User: The target is a SiaC family regulatory phosphoprotein domain-containing protein from Bacteroidota, possibly just one domain of it.

Target sequence: MENLHLEGSAKTPSIHFDAISGKLELKGRSIPENSVEFYKPLNDWIDAYGKEPIAETSVDVKLEYFNTSSSKCILDLFKKLEAISGSKTNVTVNWYFEEDDEDMEEAGQDYQAIISLPFKIIEVEEI

Starting minibinder, 64 residues: SEREREERRKMLRRLLKFARLAVGYRDFISKKEAYELLENKFEKLGVKDEWLREKAREVIDPVQ

Modelled complex:
Amino acid sequence: MENLHLEGSAKTPSIHFDAISGKLELKGRSIPENSVEFYKPLNDWIDAYGKEPIAETSVDVKLEYFNTSSSKCILDLFKKLEAISGSKTNVTVNWYFEEDDEDMEEAGQDYQAIISLPFKIIEVEEI
Amino acid sequence: SEREREERRKMLRRLLKFARLAVGYRDFISKKEAYELLENKFEKLGVKDEWLREKAREVIDPVQ
């Protein structure tokens, strides 16, 4: 299946979902005017990928910031990843946060507490 | 004090944010499980204030 590649903007993260390597990356800022519309192709991609995934899937979430509507869309994205995780692929989430960004750290910890995927919280100097 | 009131407001916002996420996941978990997630958050943050705890619980089951 084809990879998903979206260029980032001031209001939307860059997206690099690679079915061959099993590496899925979101990077940047997520404050789209229509969060449901922005995240729909990501959800559709994950549904298609989950039919014949690679054995190990890693999800790198490198968000500097996200708004409330994106927060719900990100939760739904994690639900989808949880649904495809199992006998065909092992999904791990790596949540990155900048040093001193207490809000982004707690956001990752909150998702980690709620979803049942392996979930690492990773501090970096900058996203 | 004003510092204490601000700390309480900050804690309330954190708890309400978490409770809303737990409710959003409710389609795949029961109300009982959502309350358990919230109780674990209270324990993690050391929240003993019953008013704060009750306000957060209201997000999961606001009105019958």
């Amino acid at each position: 299946m084809e990879n998903l590649h979206l260029e980032g903007s001031a209001k939307t993260p860059s997206i690099h979902f690679d079915a061959i390597s099993g590496k899925l990356e979101l990077k940047g800022r997520s404050i789209p005017e229509n969060s449901v519309e922005f995240y729909k192709p990501l959800n559709d991609w994950i549904d298609a990928y989950g039919k014949e995934p690679i054995a190990e899937t890693s999800v790198d979430v490198k968000l500097e910031y996200f708004n409330t509507s994106s927060s719900k869309c990100i939760l739904d994205l994690f639900k989808k990843l949880e649904a495809i995780s199992g006998s065909k692929t092992n999904v791990t989430v790596n949540w990155y946060f900048e040093e001193d960004d207490e809000d982004m750290e707690e956001a990752g910890q909150d998702y980690q507490a709620i979803i049942s995927l392996p979930f690492k919280i990773i501090e970096v100097e900058e996203i | 004090s004003e510092r204490e009131r601000e700390e309480r407001r900050k804690m309330l916002r954190r708890l309400l944010k978490f409770a809303r996420l737990a409710v959003g996941y409710r389609d795949f978990i029961s109300k009982k499980e959502a309350y358990e997630l919230l109780e674990n958050k209270f324990e993690k943050l050391g929240v003993k204030d019953e008013w704060l705890r009750e306000k957060a619980r209201e997000v999961i089951d606001p009105v019958q």

What is the site like?

Advisor: It is mostly helical. The target offers hydrophobic side chains at Leu75, Tyr111, Ile114 and Ile115, alongside charged ones at Lys79, Glu82, Glu106 and Asp110. The binder meets them with helices 1 and 2. All structures and outcomes here are computed predictions, not measurements.

User: Each round starts from the best design so far. What does E33R do?

Advisor: The binder's Glu33, in helix 2, has no stable contact with the target. Predicted affinity is essentially unchanged, and the substitution is not kept. Arginine finds no partner either, which probably explains why reversing the charge matters so little.

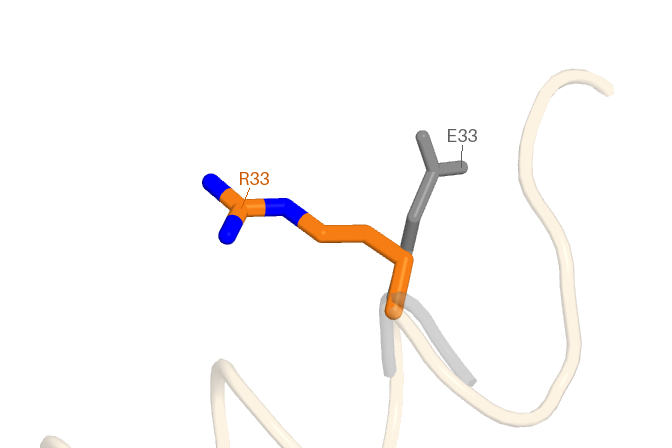
E33R, with no target residue near enough to draw; close-ups show the old side chain in gray, the new in orange and target residues in blue. Here and below, any dashes link polar atoms that lie close in one sampled model; only those that persist from model to model count as bonds in the text.

User: What about K44F?

Advisor: Lys44, in binder helix 2, only grazes the target's Gln109. The result is a large predicted loss. The variant cannot be placed on the target with confidence, and so faint an original contact does not explain why.

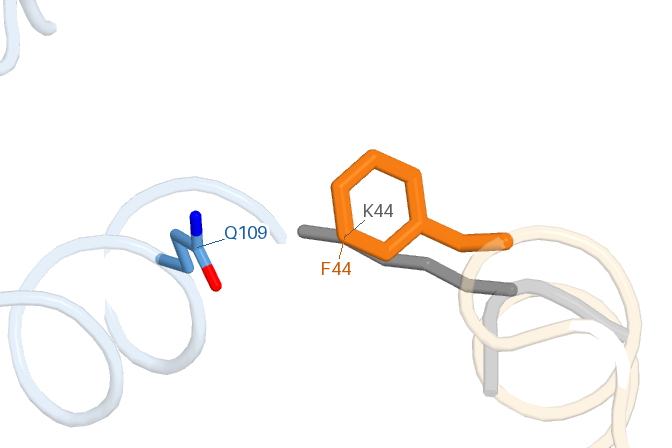
K44F beside the target's Gln109.

User: And Y25D?

Advisor: Tyr25, in binder helix 1, lies against the target's Lys79, Ile114 and Ile115 and hydrogen-bonds to Glu82. The variant ranks far lower. Aspartate holds no lasting contact, probably being too short and too charged for this patch. Binder Leu21 gains contact with target Asp110, but the bonds from binder Gly24 to target Lys79 and binder Lys41 to target Glu106 disappear.

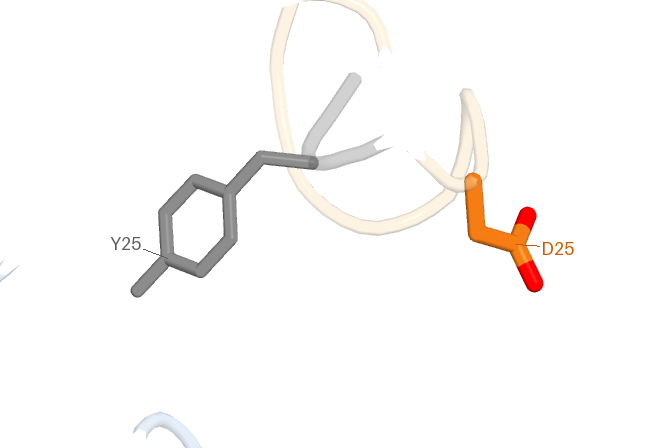
Y25D, with the old binder overlaid on the new pose and no target residue close enough to show.

User: How does L21K fare?

Advisor: Leu21, in binder helix 1, nestles against the target's Leu75, Tyr111 and Ile114. Lysine is strongly disfavored by the calculation. No reliable pose emerges, plausibly because burying a charge among those hydrophobic side chains is costly.

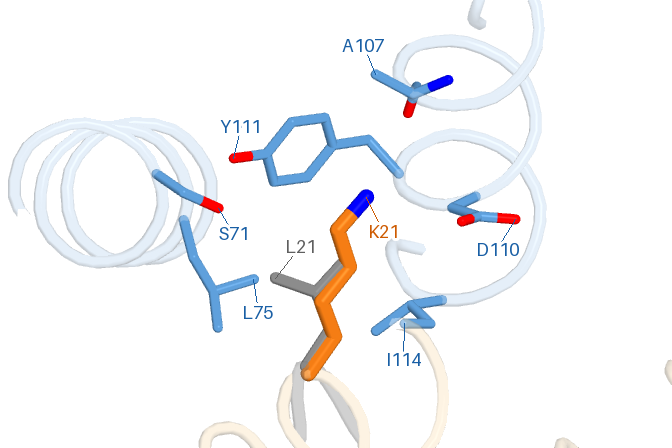
L21K overlaid on the earlier pose, with target residues including Leu75, Tyr111 and Ile114.

User: What happens with K44Y?

Advisor: This replaces the binder lysine that brushes the target's Gln109. Predicted affinity is lower. Tyrosine touches Gln109 just as lightly, so the contacts leave the loss unexplained.

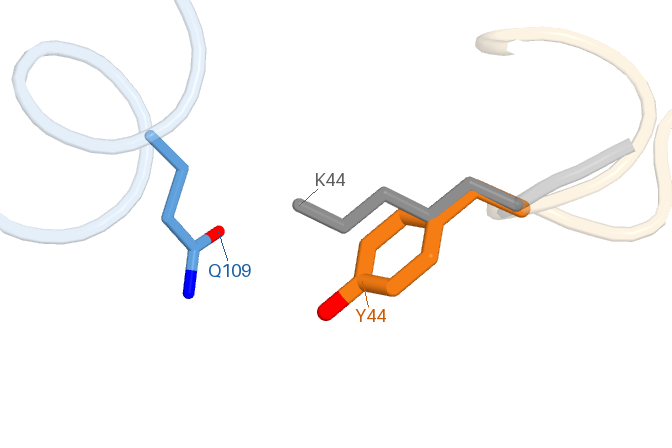
K44Y near the target's Gln109.

User: And Y25L?

Advisor: The binder's Tyr25 rests on target Lys79, Ile114 and Ile115 and bonds to Glu82. Leucine brings a predicted loss. It contacts the target's Leu75, Lys79 and Ile114 in a shifted pose. Binder Lys10 now pairs with target Glu102, and binder Arg14 with target Gln109 and Asp110, while the binder's Gly24 and Lys41 lose their bonds to Lys79 and Glu106, respectively. Leucine seems to replace only part of what tyrosine supplies.

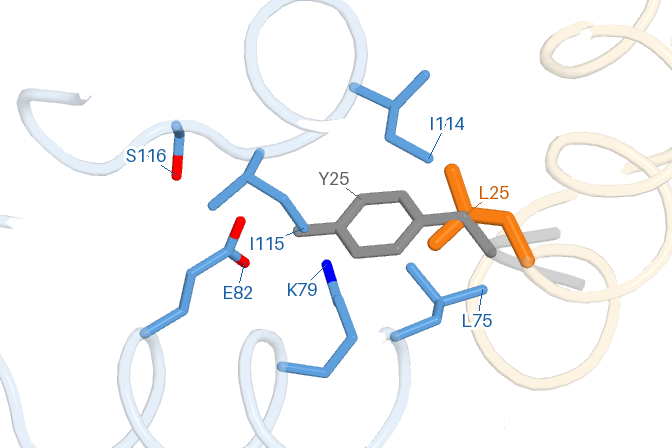
Y25L among target residues including Leu75, Lys79, Glu82 and Ile114.

User: What does G24A do?

Advisor: Gly24, in binder helix 1, hydrogen-bonds through its backbone to the target's Lys79. The variant ranks about level, so the starting design stays. Alanine keeps that bond, which needs no side chain, and adds a contact with target Lys72 that apparently contributes little.

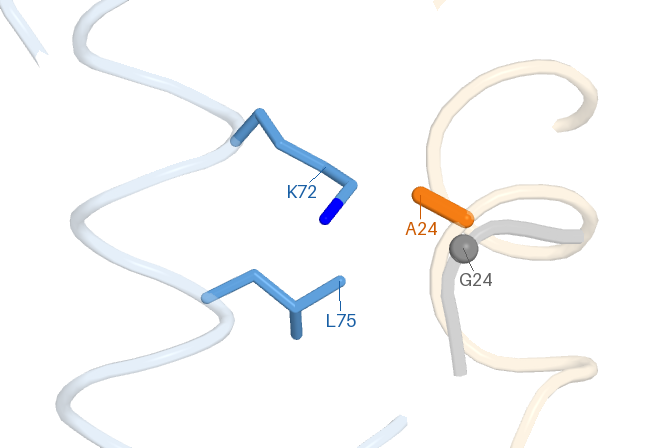
G24A with the target's Lys72 and Leu75.

User: What about F28A?

Advisor: Phe28, in binder helix 1, leans on the target's Lys79. Predicted affinity holds steady, and the substitution is not retained. Alanine loses the contact, suggesting that the ring provides little net benefit.

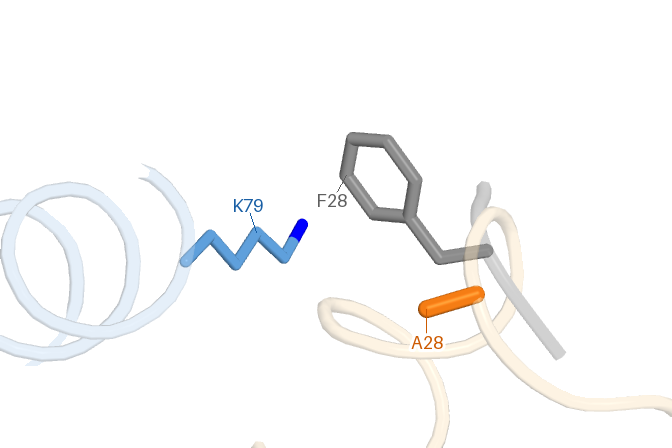
F28A beside the target's Lys79.

User: And F28Q?

Advisor: The same binder ring against target Lys79 is replaced. This gives a predicted gain, and F28Q is carried forward. Glutamine only skims Lys79. A polar, helix-friendly residue may suit this edge of the interface, though its direct contacts do not account for the gain.

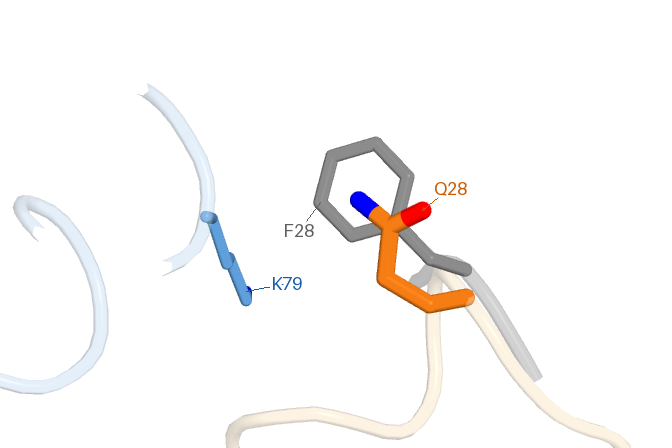
F28Q beside the target's Lys79.

User: What does K44F do on this background?

Advisor: Here the binder's Lys44 has no persistent target contact. The variant ranks far lower than the best design so far. It has no dependable pose, and there is no lost lysine contact to blame.

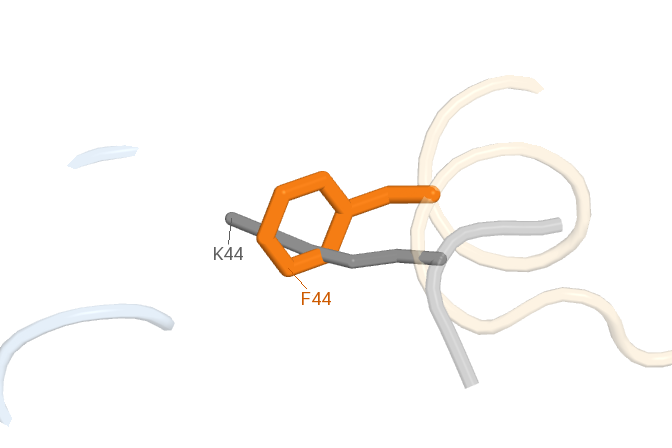
K44F, with no target residue within drawing range.

User: How about Q28W?

Advisor: The binder's Gln28 lightly touches target Lys79. Tryptophan is disfavored by the calculation, so glutamine stays. The new ring presses against the target's Lys79 and Ala83, but a salt bridge between binder Asp27 and Lys79, present in the glutamine design, is lost. Given the phenylalanine result too, aromatic bulk here seems to add contact without benefit.

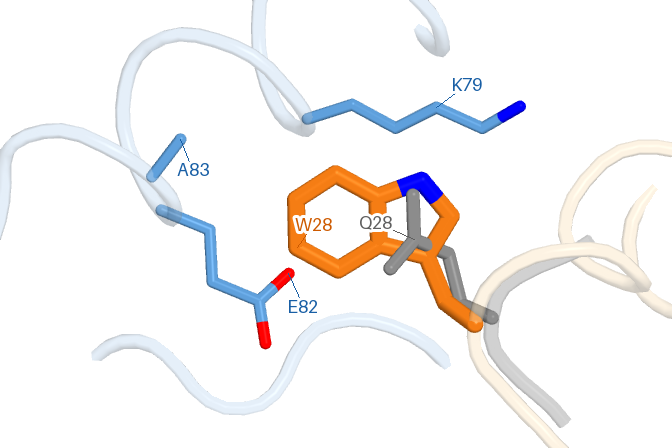
Q28W with the target's Lys79, Glu82 and Ala83.

User: What happens with A34M?

Advisor: Ala34, in binder helix 2, makes no sustained contact with the target. Predicted affinity is much higher, and A34M joins F28Q. Methionine has no stable target contact either, and binder Asp27 loses its bridge to target Lys79, so the interface offers no explanation. One possibility is that the longer side chain improves packing between the binder's own helices.

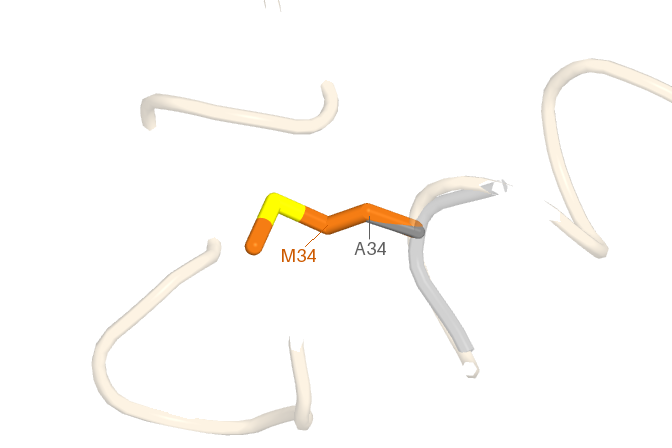
A34M, with no target residue near enough to appear.

User: And K44F with Met34 in place?

Advisor: The binder's Lys44 now hydrogen-bonds to target Gln109. The substitution again causes a large predicted loss, with no trustworthy pose. Phenylalanine cannot make that bond, but it fares as badly where the bond is absent. Since tyrosine also ranks lower, the cause may be aromatic bulk or the removal of positive charge.

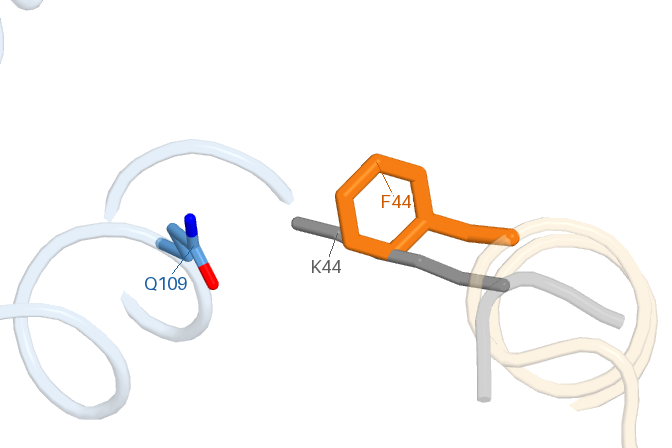
K44F next to the target's Gln109.

User: What about L21S?

Advisor: In this design, binder Leu21 sits against the target's Tyr111 and Ile114. Predicted affinity is far lower with serine. The binder's placement becomes uncertain, as with lysine, which suggests that this position needs hydrophobic bulk and that being uncharged is not enough.

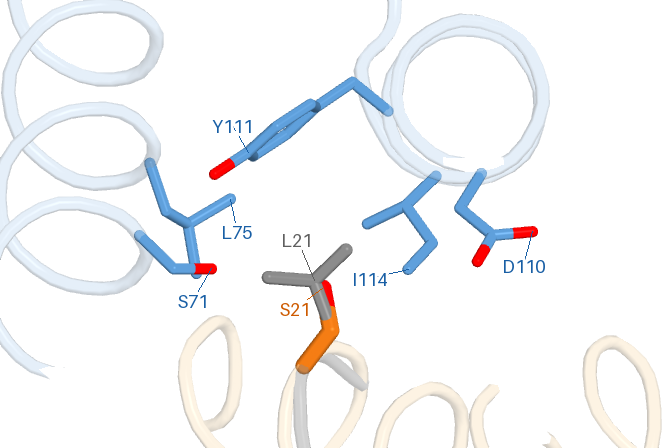
L21S superimposed on the earlier pose, with target residues including Leu75, Tyr111 and Ile114.

User: How does A22V fare?

Advisor: Ala22, in binder helix 1, just reaches the target's Ile114. The variant ranks higher, and A22V is kept alongside F28Q and A34M. Valine settles against Ile114, and the bridge from binder Asp27 to target Lys79 returns. The extra methyl groups probably fill a gap beside the hydrophobic patch.

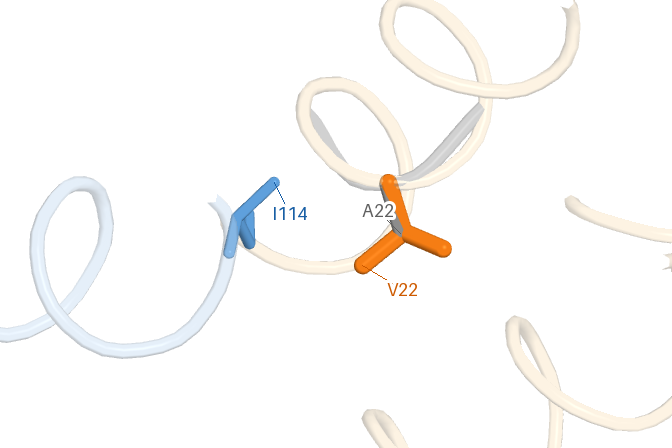
A22V with the target's Ile114.

User: And K41H?

Advisor: Lys41, in binder helix 2, forms salt bridges with the target's Glu106 and Asp110. The calculation strongly disfavors histidine. It hydrogen-bonds to Asp110 and contacts target Ala113, but, being shorter and mostly neutral, likely cannot replace the charge pairing. Binder Arg14 gains contacts with target Gln109 and Asp110, while binder Tyr25 stops packing against target Glu82 and the binder's Asp27 and Lys44 lose their bonds.

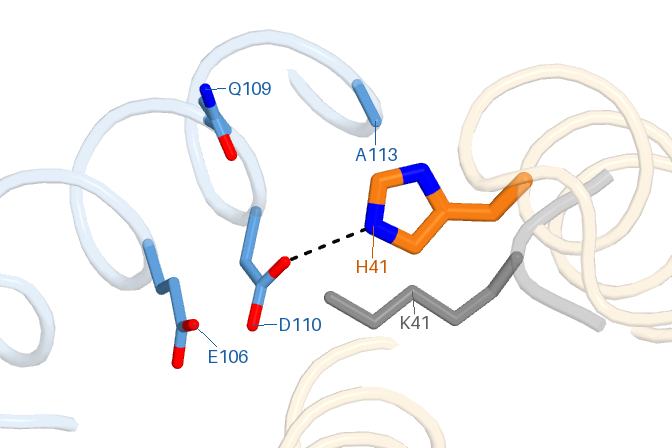
K41H with the target's Glu106, Gln109, Asp110 and Ala113.

User: What does Y25F do?

Advisor: Binder Tyr25 now contacts the target's Leu75, Lys79, Glu82, Ile114 and Ile115, with a hydrogen bond to Glu82. The predicted loss is large. Phenylalanine keeps all those partners except Glu82, and binder Asp27 loses its bridge to Lys79. Because only the hydroxyl is removed, its bond to Glu82 appears to be important.

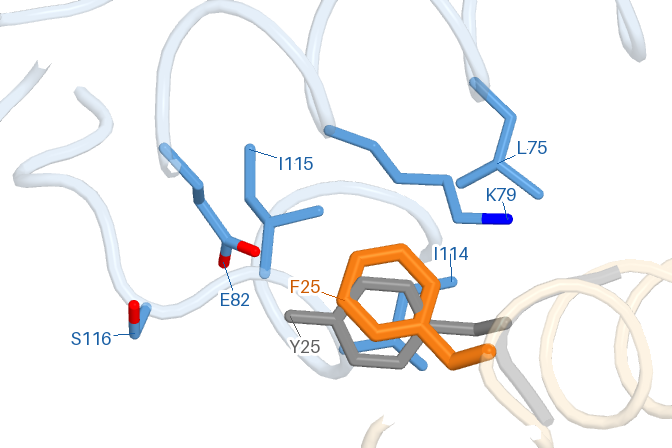
Y25F amid target residues including Leu75, Lys79, Glu82 and Ile114.

User: What about D27K?

Advisor: Asp27, in binder helix 1, makes a salt bridge with the target's Lys79. The ranking hardly moves, and aspartate stays. Lysine has no regular partner, while binder Leu21 picks up contact with target Asp110. The bridge looks dispensable, perhaps because water competes for exposed charges.

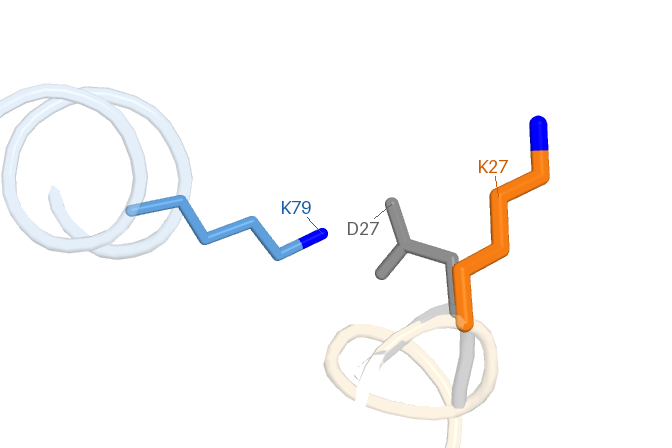
D27K near the target's Lys79.

User: And K41M?

Advisor: The binder's Lys41 pairs with target Glu106 and Asp110. With methionine, predicted affinity is much lower. It merely brushes the target's Asp110 and Ala113. The binder's Arg14, Phe18 and Leu21 gain contacts, but its Asp27 and Lys44 lose their bonds and its Tyr25 no longer packs against target Glu82. Methionine approaches lysine in length, so this result, like the histidine one, points to a need for positive charge.

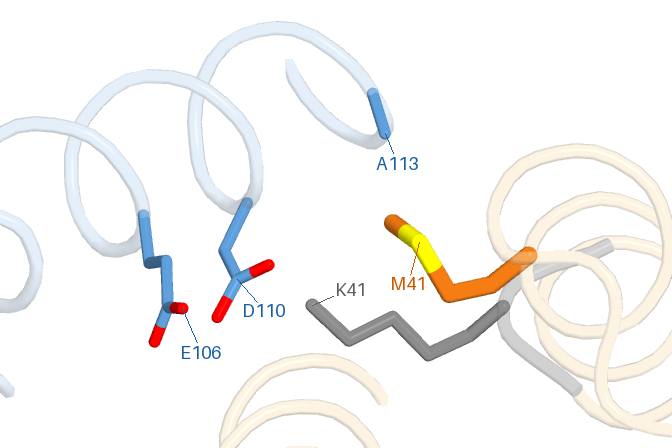
K41M with the target's Glu106, Asp110 and Ala113.

User: Which design is best overall?

Advisor: The one combining A22V, F28Q and A34M. It ranks far higher than the start, and its interface is predicted with confidence.

Final sequence: SEREREERRKMLRRLLKFARLVVGYRDQISKKEMYELLENKFEKLGVKDEWLREKAREVIDPVQ

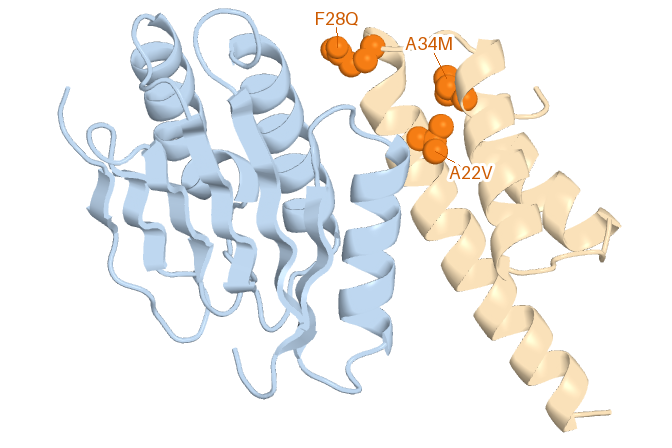
The whole final complex, with the target in pale blue, the binder in pale orange and side chains that differ from the start as orange spheres.

User: What does this target want from a binder?

Advisor: The predictions favor a hydrophobic face on binder helix 1, centered on the target's Ile114. It comprises leucine at 21, valine at 22 and tyrosine at 25, whose hydroxyl reaches target Glu82. On helix 2, they favor lysine at 41, facing target Glu106 and Asp110. The binder's Phe18 adds packing and its Arg14 a salt bridge, though neither is tested by substitution.

Beyond that core, the calculation prefers glutamine at binder position 28, methionine at 34 and lysine at 44, for reasons that target contacts do not settle. It tolerates alanine at 24 and charge reversals at 27 and 33. It disfavors polar or charged replacements at 21, loss of the tyrosine at 25, neutral replacements at 41, and aromatic rings at 28 or 44.